On bacterial phage tail protein X, the binder covered a patch of short helices and loops where hydrophobic side chains lay among charged ones.

Target sequence: MATKTYTTIQGDTWDGIAYKTIGSEYYMTDLIEANPAHRETVIFSAGVVLTIPEITTPTTTNLPPWKRVSS

Starting minibinder, 92 residues: SNRYRYDFRGMTYRQIKDMYDEMKDKLKELRPMMKGKALRLAGAMEKSMGMLKDLFDNNDEKNVSPYVLRRMRGNLMYMYIFLMDIIDEINQ

Computed backbone of the complex, before any changes:
Amino acid sequence: MATKTYTTIQGDTWDGIAYKTIGSEYYMTDLIEANPAHRETVIFSAGVVLTIPEITTPTTTNLPPWKRVSS
Amino acid sequence: SNRYRYDFRGMTYRQIKDMYDEMKDKLKELRPMMKGKALRLAGAMEKSMGMLKDLFDNNDEKNVSPYVLRRMRGNLMYMYIFLMDIIDEINQ
Repeated sequence: MATKTYTTIQGDTWDGIAYKTIGSEYYMTDLIEANPAHRETVIFSAGVVLTIPEITTPTTTNLPPWKRVSS
Repeated sequence: SNRYRYDFRGMTYRQIKDMYDEMKDKLKELRPMMKGKALRLAGAMEKSMGMLKDLFDNNDEKNVSPYVLRRMRGNLMYMYIFLMDIIDEINQ
């Protein structure tokens, strides 16, 4: 069972990596939570290896209470 | 937890600016209560704030591209995540 990884390039950001690897900046929180050692990084140097999580939950499932959408 | 997954999709330029200003003001309010890790997190949040400010400075609301809006929303999410972490740290 292979773990998907991404090796950063100079100037990468979490939102950009999530867009490139998972398809949307929406998933950057999942990406950060899969890589807690780098949580405080805003701009990456080249060569950092990140774990890319598998997203199995549909989008929009975690809305704030005041923005709740009935399903 | 669910507090870190906030749905920023579809936010307009004005909605992003309003929330940016709100979180910027909240960070200033919390500043006297910060020490140690909270100060480091504030530094990270300020980097995201700076990146988002640059996007506002270089892009008019009337002409902002979908790409730039995605970058703006991403930076707003950074600010949100760091601000929530700061609040959690202060409340420990």

The binder's third helix lay across target Trp14, Met28 and their neighbours, its second helix met the target loop from Glu40 to Ile43, and its N-terminal loop reached target Tyr26. Nothing was measured in a lab: all structures and outcomes came from computational prediction. Each round mutated the best design so far, called the parent sequence, and was judged against it.

In round 1, K37N+R70V made predicted binding weaker. Binder Lys37 had no consistent contact, whereas Arg70 had rested against target Tyr19 and Glu25. The mutant could not be placed reliably on the target, so the loss of arginine was only the likelier cause.

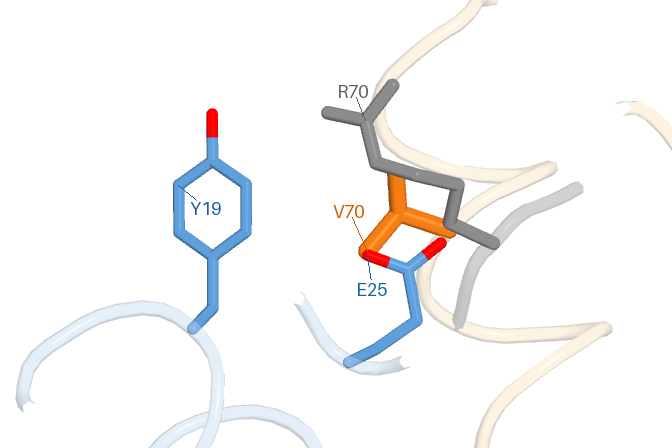
R70V near target Tyr19 and Glu25, with the old side chain gray, the new one orange and target residues blue. Each close-up shows one of several predicted models, with close polar atoms joined by dashes; only those that persist from model to model count as bonds in the text.

Round 2 tried S1K+R5Y, and predicted binding was about the same. Binder position 1 grazed target Glu33 either way. Tyrosine at position 5 gave up arginine's packing on target Tyr26 and its salt bridge to Asp30, suggesting that these loop contacts contributed little.

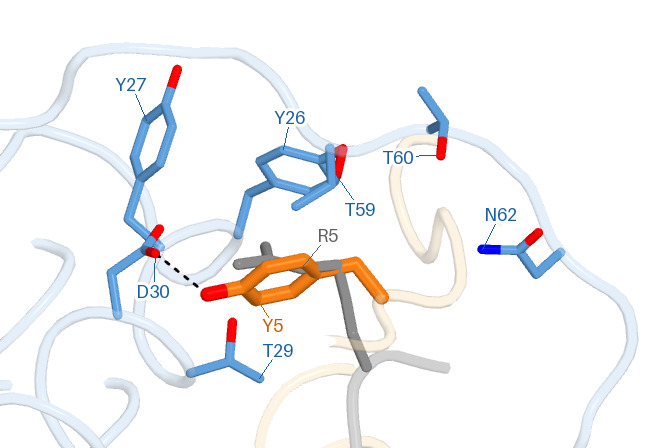
R5Y with target residues including Tyr26 and Asp30.

A44P, in round 3, was strongly favored by the calculation and entered the parent sequence. In the binder's second helix, alanine had only brushed target Glu40 and Val42, while proline packed against Glu40. Nearby contacts shifted too, with binder Met51 gaining target Val42 and binder Phe82 trading Val42 for target Arg39. Proline restricts the backbone and can bend a helix, so it may have improved the fit of the whole region.

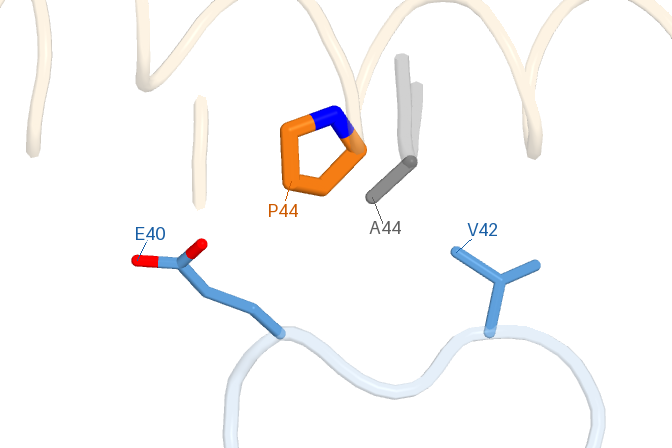
A44P beside target Glu40 and Val42.

With E22Y+Y78I in round 4, predicted binding was much weaker. Binder Tyr78 had nestled among target Trp14, Met28, Ile32 and Val42, hydrogen bonding to the backbone of Arg39 and Glu40. Isoleucine, shorter and without a hydroxyl, reached only Trp14 and Met28. Replacing binder Glu22 also removed a hydrogen bond to target Trp66 and a salt bridge to Lys67, so either mutation could have contributed.

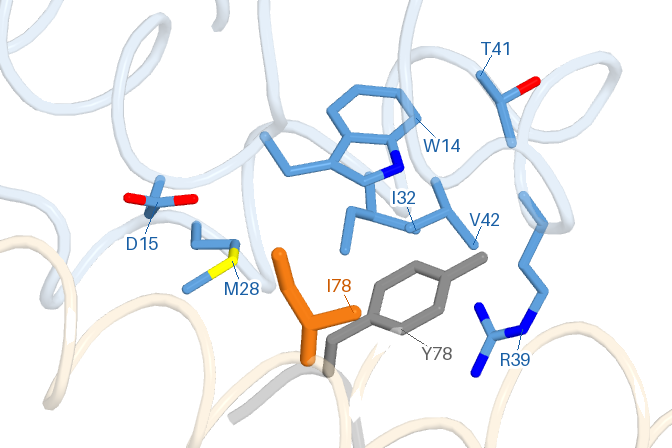
Y78I among target Trp14, Met28, Ile32, Arg39 and Val42.

The round 5 design, P44N+Y80L, was expected to be a weaker binder. Binder Asn44 hydrogen bonded to target Glu40 in place of proline's packing, and Leu80 lost tyrosine's contacts with target Pro64, Pro65 and Trp66. The new bond apparently did not compensate for what was removed.

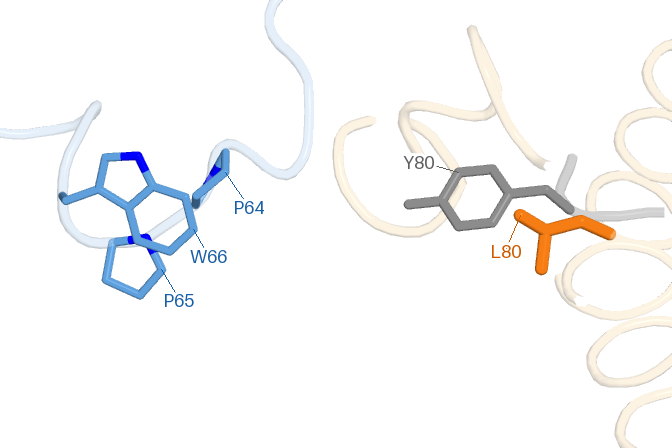
Y80L near target Pro64, Pro65 and Trp66.

R5N left predicted binding essentially unchanged in round 6. In this parent sequence, binder Arg5 paired with target Asp30 and touched Pro58 and Thr59, whereas asparagine merely skimmed target Asn62. Again the salt bridge seemed dispensable, as charge pairs exposed to water often are.

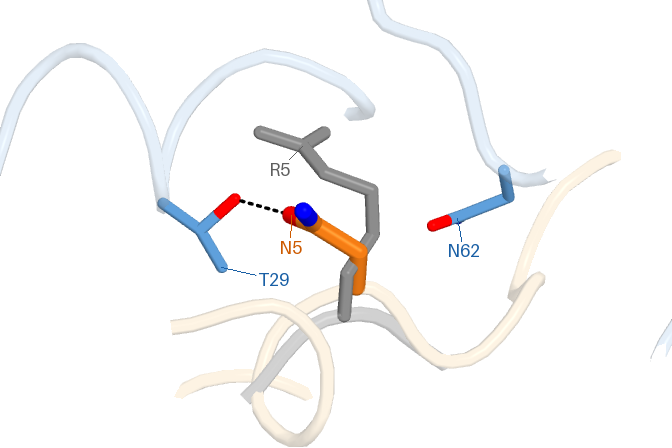
R5N near target Thr29 and Asn62, with the old binder overlaid on the new pose.

Round 7 introduced Y80R+I87V, which the calculation neither favored nor disfavored, and the parent sequence stayed. Both binder positions lost contact with the target's Pro64 to Trp66 stretch, while binder Asn2 gained hydrogen bonds to target Thr29 and Asp30. Either that stretch mattered little, which would implicate the loss of proline in round 5, or the new bonds made up the difference.

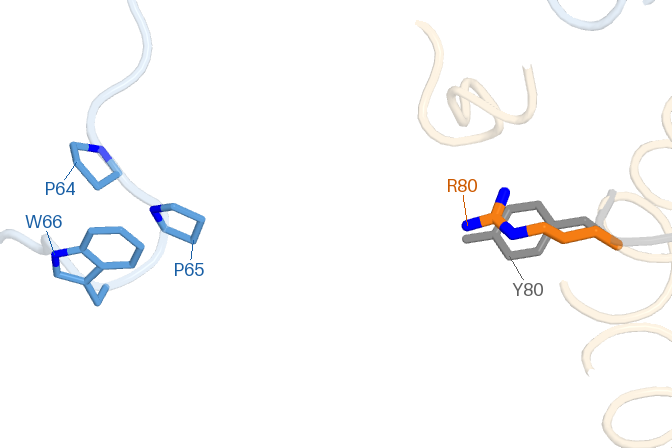
Y80R near target Pro64, Pro65 and Trp66.

In round 8, R9K+I81K was strongly disfavored. Binder Lys9 lay against target Tyr26, as arginine had. Binder Ile81 had lightly touched target Thr29, Ile32 and Arg39, and its replacement packed on Ile32 but brought a positive charge close to Arg39. Repulsion was a plausible cause, although I81K was not tested alone.

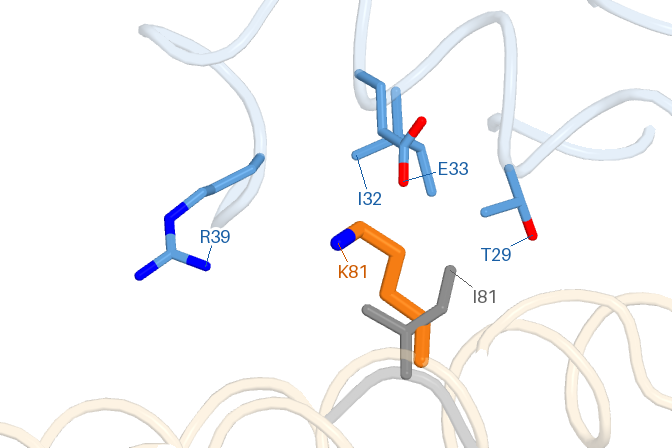
I81K with target Thr29, Ile32, Glu33 and Arg39.

M23L+R70A gave weaker predicted binding in round 9. Binder position 23 kept its contact with target Trp66, but Ala70 lost target Tyr19 and scarcely reached Glu25. As in round 1, a small side chain seemed a poor substitute for arginine, which can lie along an aromatic ring while holding its charge near an acid.

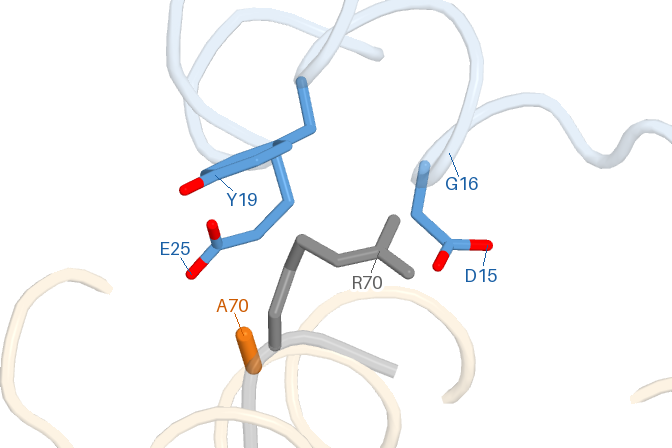
R70A with target Asp15, Gly16, Tyr19 and Glu25.

Round 10 produced K47M+N63Y, which was expected to be a stronger binder, and both mutations were carried forward. Binder Lys47 had leaned on target Val42, and methionine did likewise, while binder position 63 made no lasting contact before or after. An uncharged side chain probably suited the hydrophobic valine better, but the two mutations were not separated.

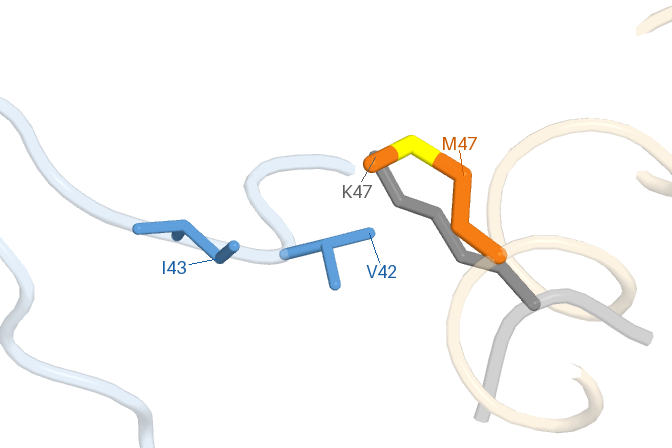
K47M beside target Val42 and Ile43.

After F82M in round 11, predicted binding was stronger, and this design became the parent sequence. Binder Phe82 had pressed against target Arg39 and Glu40, whereas methionine only grazed Arg39, and binder Leu41 regained a contact with Glu40 that it had lost in round 3. A slimmer, flexible side chain may have let this charged loop settle more comfortably.

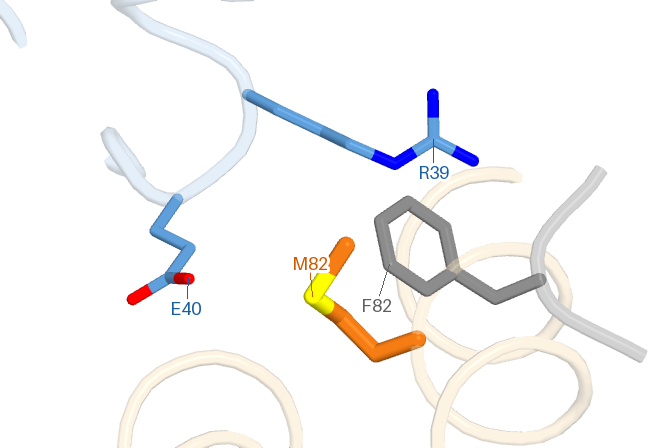
F82M beside target Arg39 and Glu40.

Round 12 tested R70N, and the calculation disfavored it. Asparagine still touched target Glu25 but no longer Tyr19. Binder Arg73 also lost its salt bridge to target Glu25, and binder Met77 lost target Glu25 and Tyr26. This single mutation supported the inference from valine and alanine that position 70 needed arginine's length, charge or both.

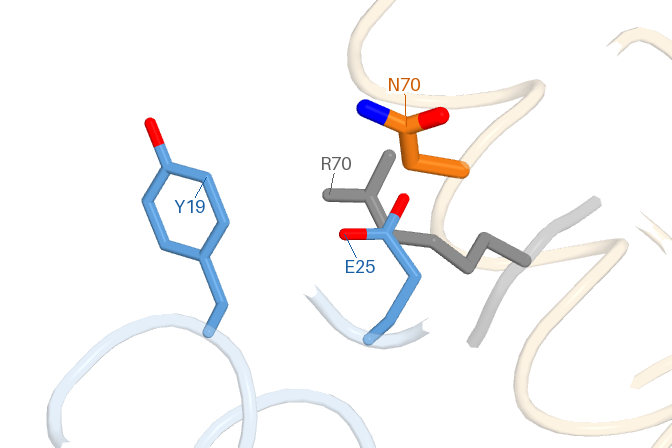
R70N near target Tyr19 and Glu25.

Y78L, in round 13, made predicted binding much weaker. Leucine retained target Trp14, Met28 and Val42 but lost Ile32 and the hydrogen bond to the Arg39 backbone. Hydrophobic character alone was apparently not enough for this pocket.

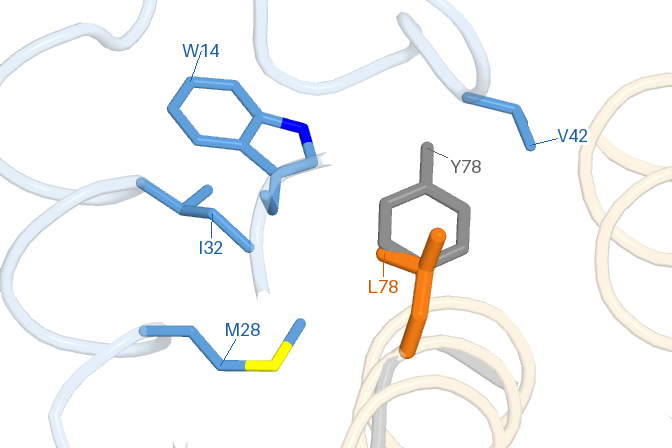
Y78L among target Trp14, Met28, Ile32 and Val42, with the old binder overlaid on the new pose.

In round 14, L41Y+M77R was expected to be a weaker binder. Binder position 41 touched target Glu40 with either residue. Binder Met77 had spanned target Glu25, Tyr26 and Met28, and arginine kept only the last two. A charge may have been unwelcome against those largely nonpolar side chains, though the bulkier binder Tyr41 could also have been responsible.

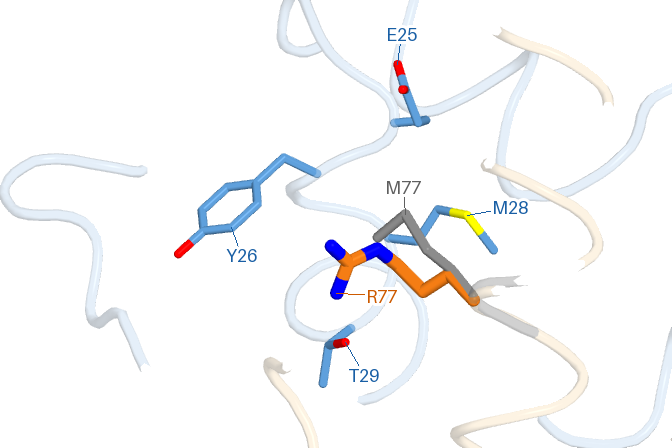
M77R near target Glu25, Tyr26, Met28 and Thr29, with the old binder overlaid on the new pose.

R73Y+D85E was heavily disfavored in round 15. Binder Tyr73 could not replace arginine's salt bridge to target Glu25, and binder Met77 lost that glutamate too. Binder Glu85 preserved aspartate's salt bridge to target Arg39 and added packing. The broken charge pair was the more obvious explanation, without excluding a cost from the longer acid.

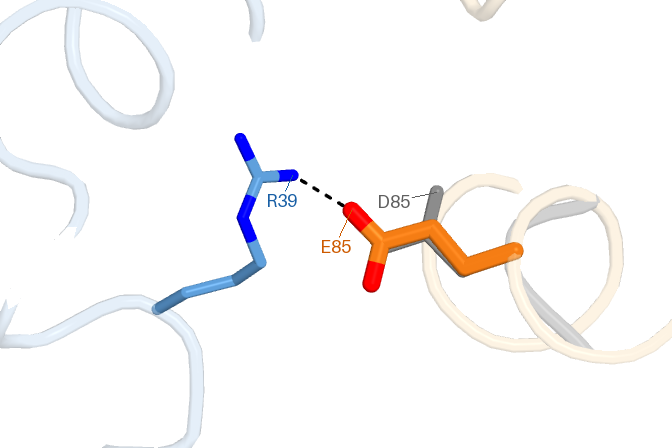
D85E beside target Arg39, with the old binder overlaid on the new pose.

For Y78R in round 16, predicted binding was far weaker. Arginine reached target Trp14 and Met28 and hydrogen bonded to the backbone of Arg39 and Thr41, yet it lost Ile32 and Val42. Taken with isoleucine and leucine, this suggested that the pocket preferred tyrosine's combination of a broad, uncharged ring and a hydrogen-bonding tip.

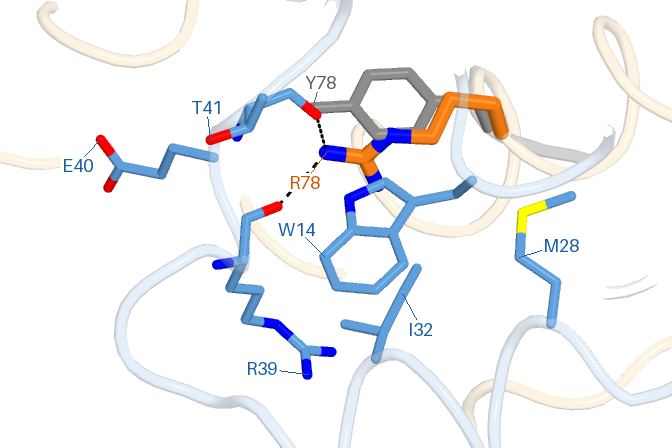
Y78R among target Trp14, Met28, Ile32, Arg39 and Thr41, with the old binder overlaid on the new pose.

Round 17 brought R9P+M47V and weaker predicted binding. Binder position 9 stayed against target Tyr26. Binder Met47 now covered both target Val42 and Ile43 in the parent sequence, but valine reached only Val42. Its shorter reach or poorer suitability for a helix may have mattered, as may proline's stiffening of the binder loop.

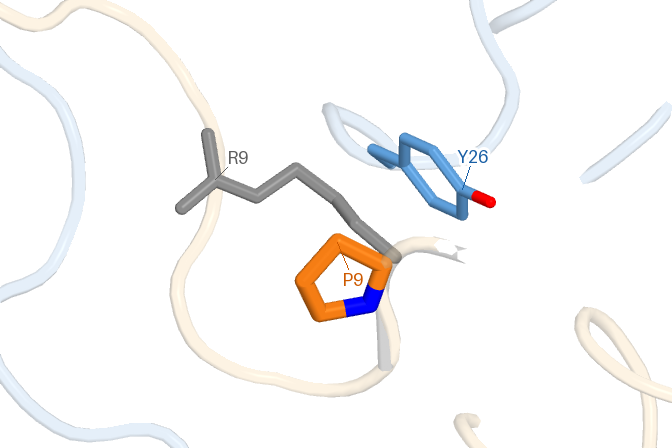
R9P beside target Tyr26, with the old binder overlaid on the new pose.

The best design overall came from round 11 and carried A44P+K47M+N63Y+F82M. It was expected to be a much stronger binder than the starting design, and its interface was predicted with confidence.

Final sequence: SNRYRYDFRGMTYRQIKDMYDEMKDKLKELRPMMKGKALRLAGPMEMSMGMLKDLFDNNDEKYVSPYVLRRMRGNLMYMYIMLMDIIDEINQ

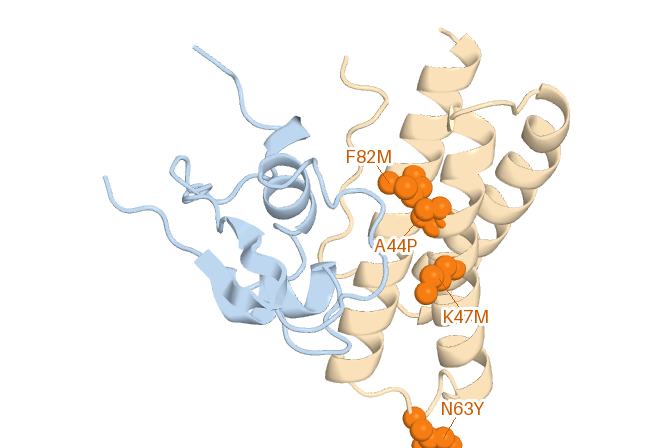
The final complex, with the target pale blue, the binder pale orange and the side chains changed by A44P+K47M+N63Y+F82M as orange spheres.

Taken together, the predictions favored a binder anchored by Tyr78, its ring among target Trp14, Met28, Ile32 and Val42 and its hydroxyl at the Arg39 backbone. Beside it, they favored a long, positive Arg70 against target Tyr19 and Glu25 and, on the evidence of paired mutations, Arg73 for target Glu25 and an uncharged Met77 over target Tyr26 and Met28. Binder Arg40, Arg71 and Asp85 formed salt bridges to target Glu40, Asp15 and Arg39, respectively, though none was tested alone. Along the target's Arg39 to Ile43 loop, the preferred binder residues were proline at 44, methionine over phenylalanine at 82, and probably a long, nonpolar side chain at 47.

The calculation tolerated changes at binder position 5, but disfavored aliphatic or charged replacements for Tyr78 and shorter residues at 70. Less certainly, it also argued against a positive charge at binder position 77, or at 81 next to target Arg39.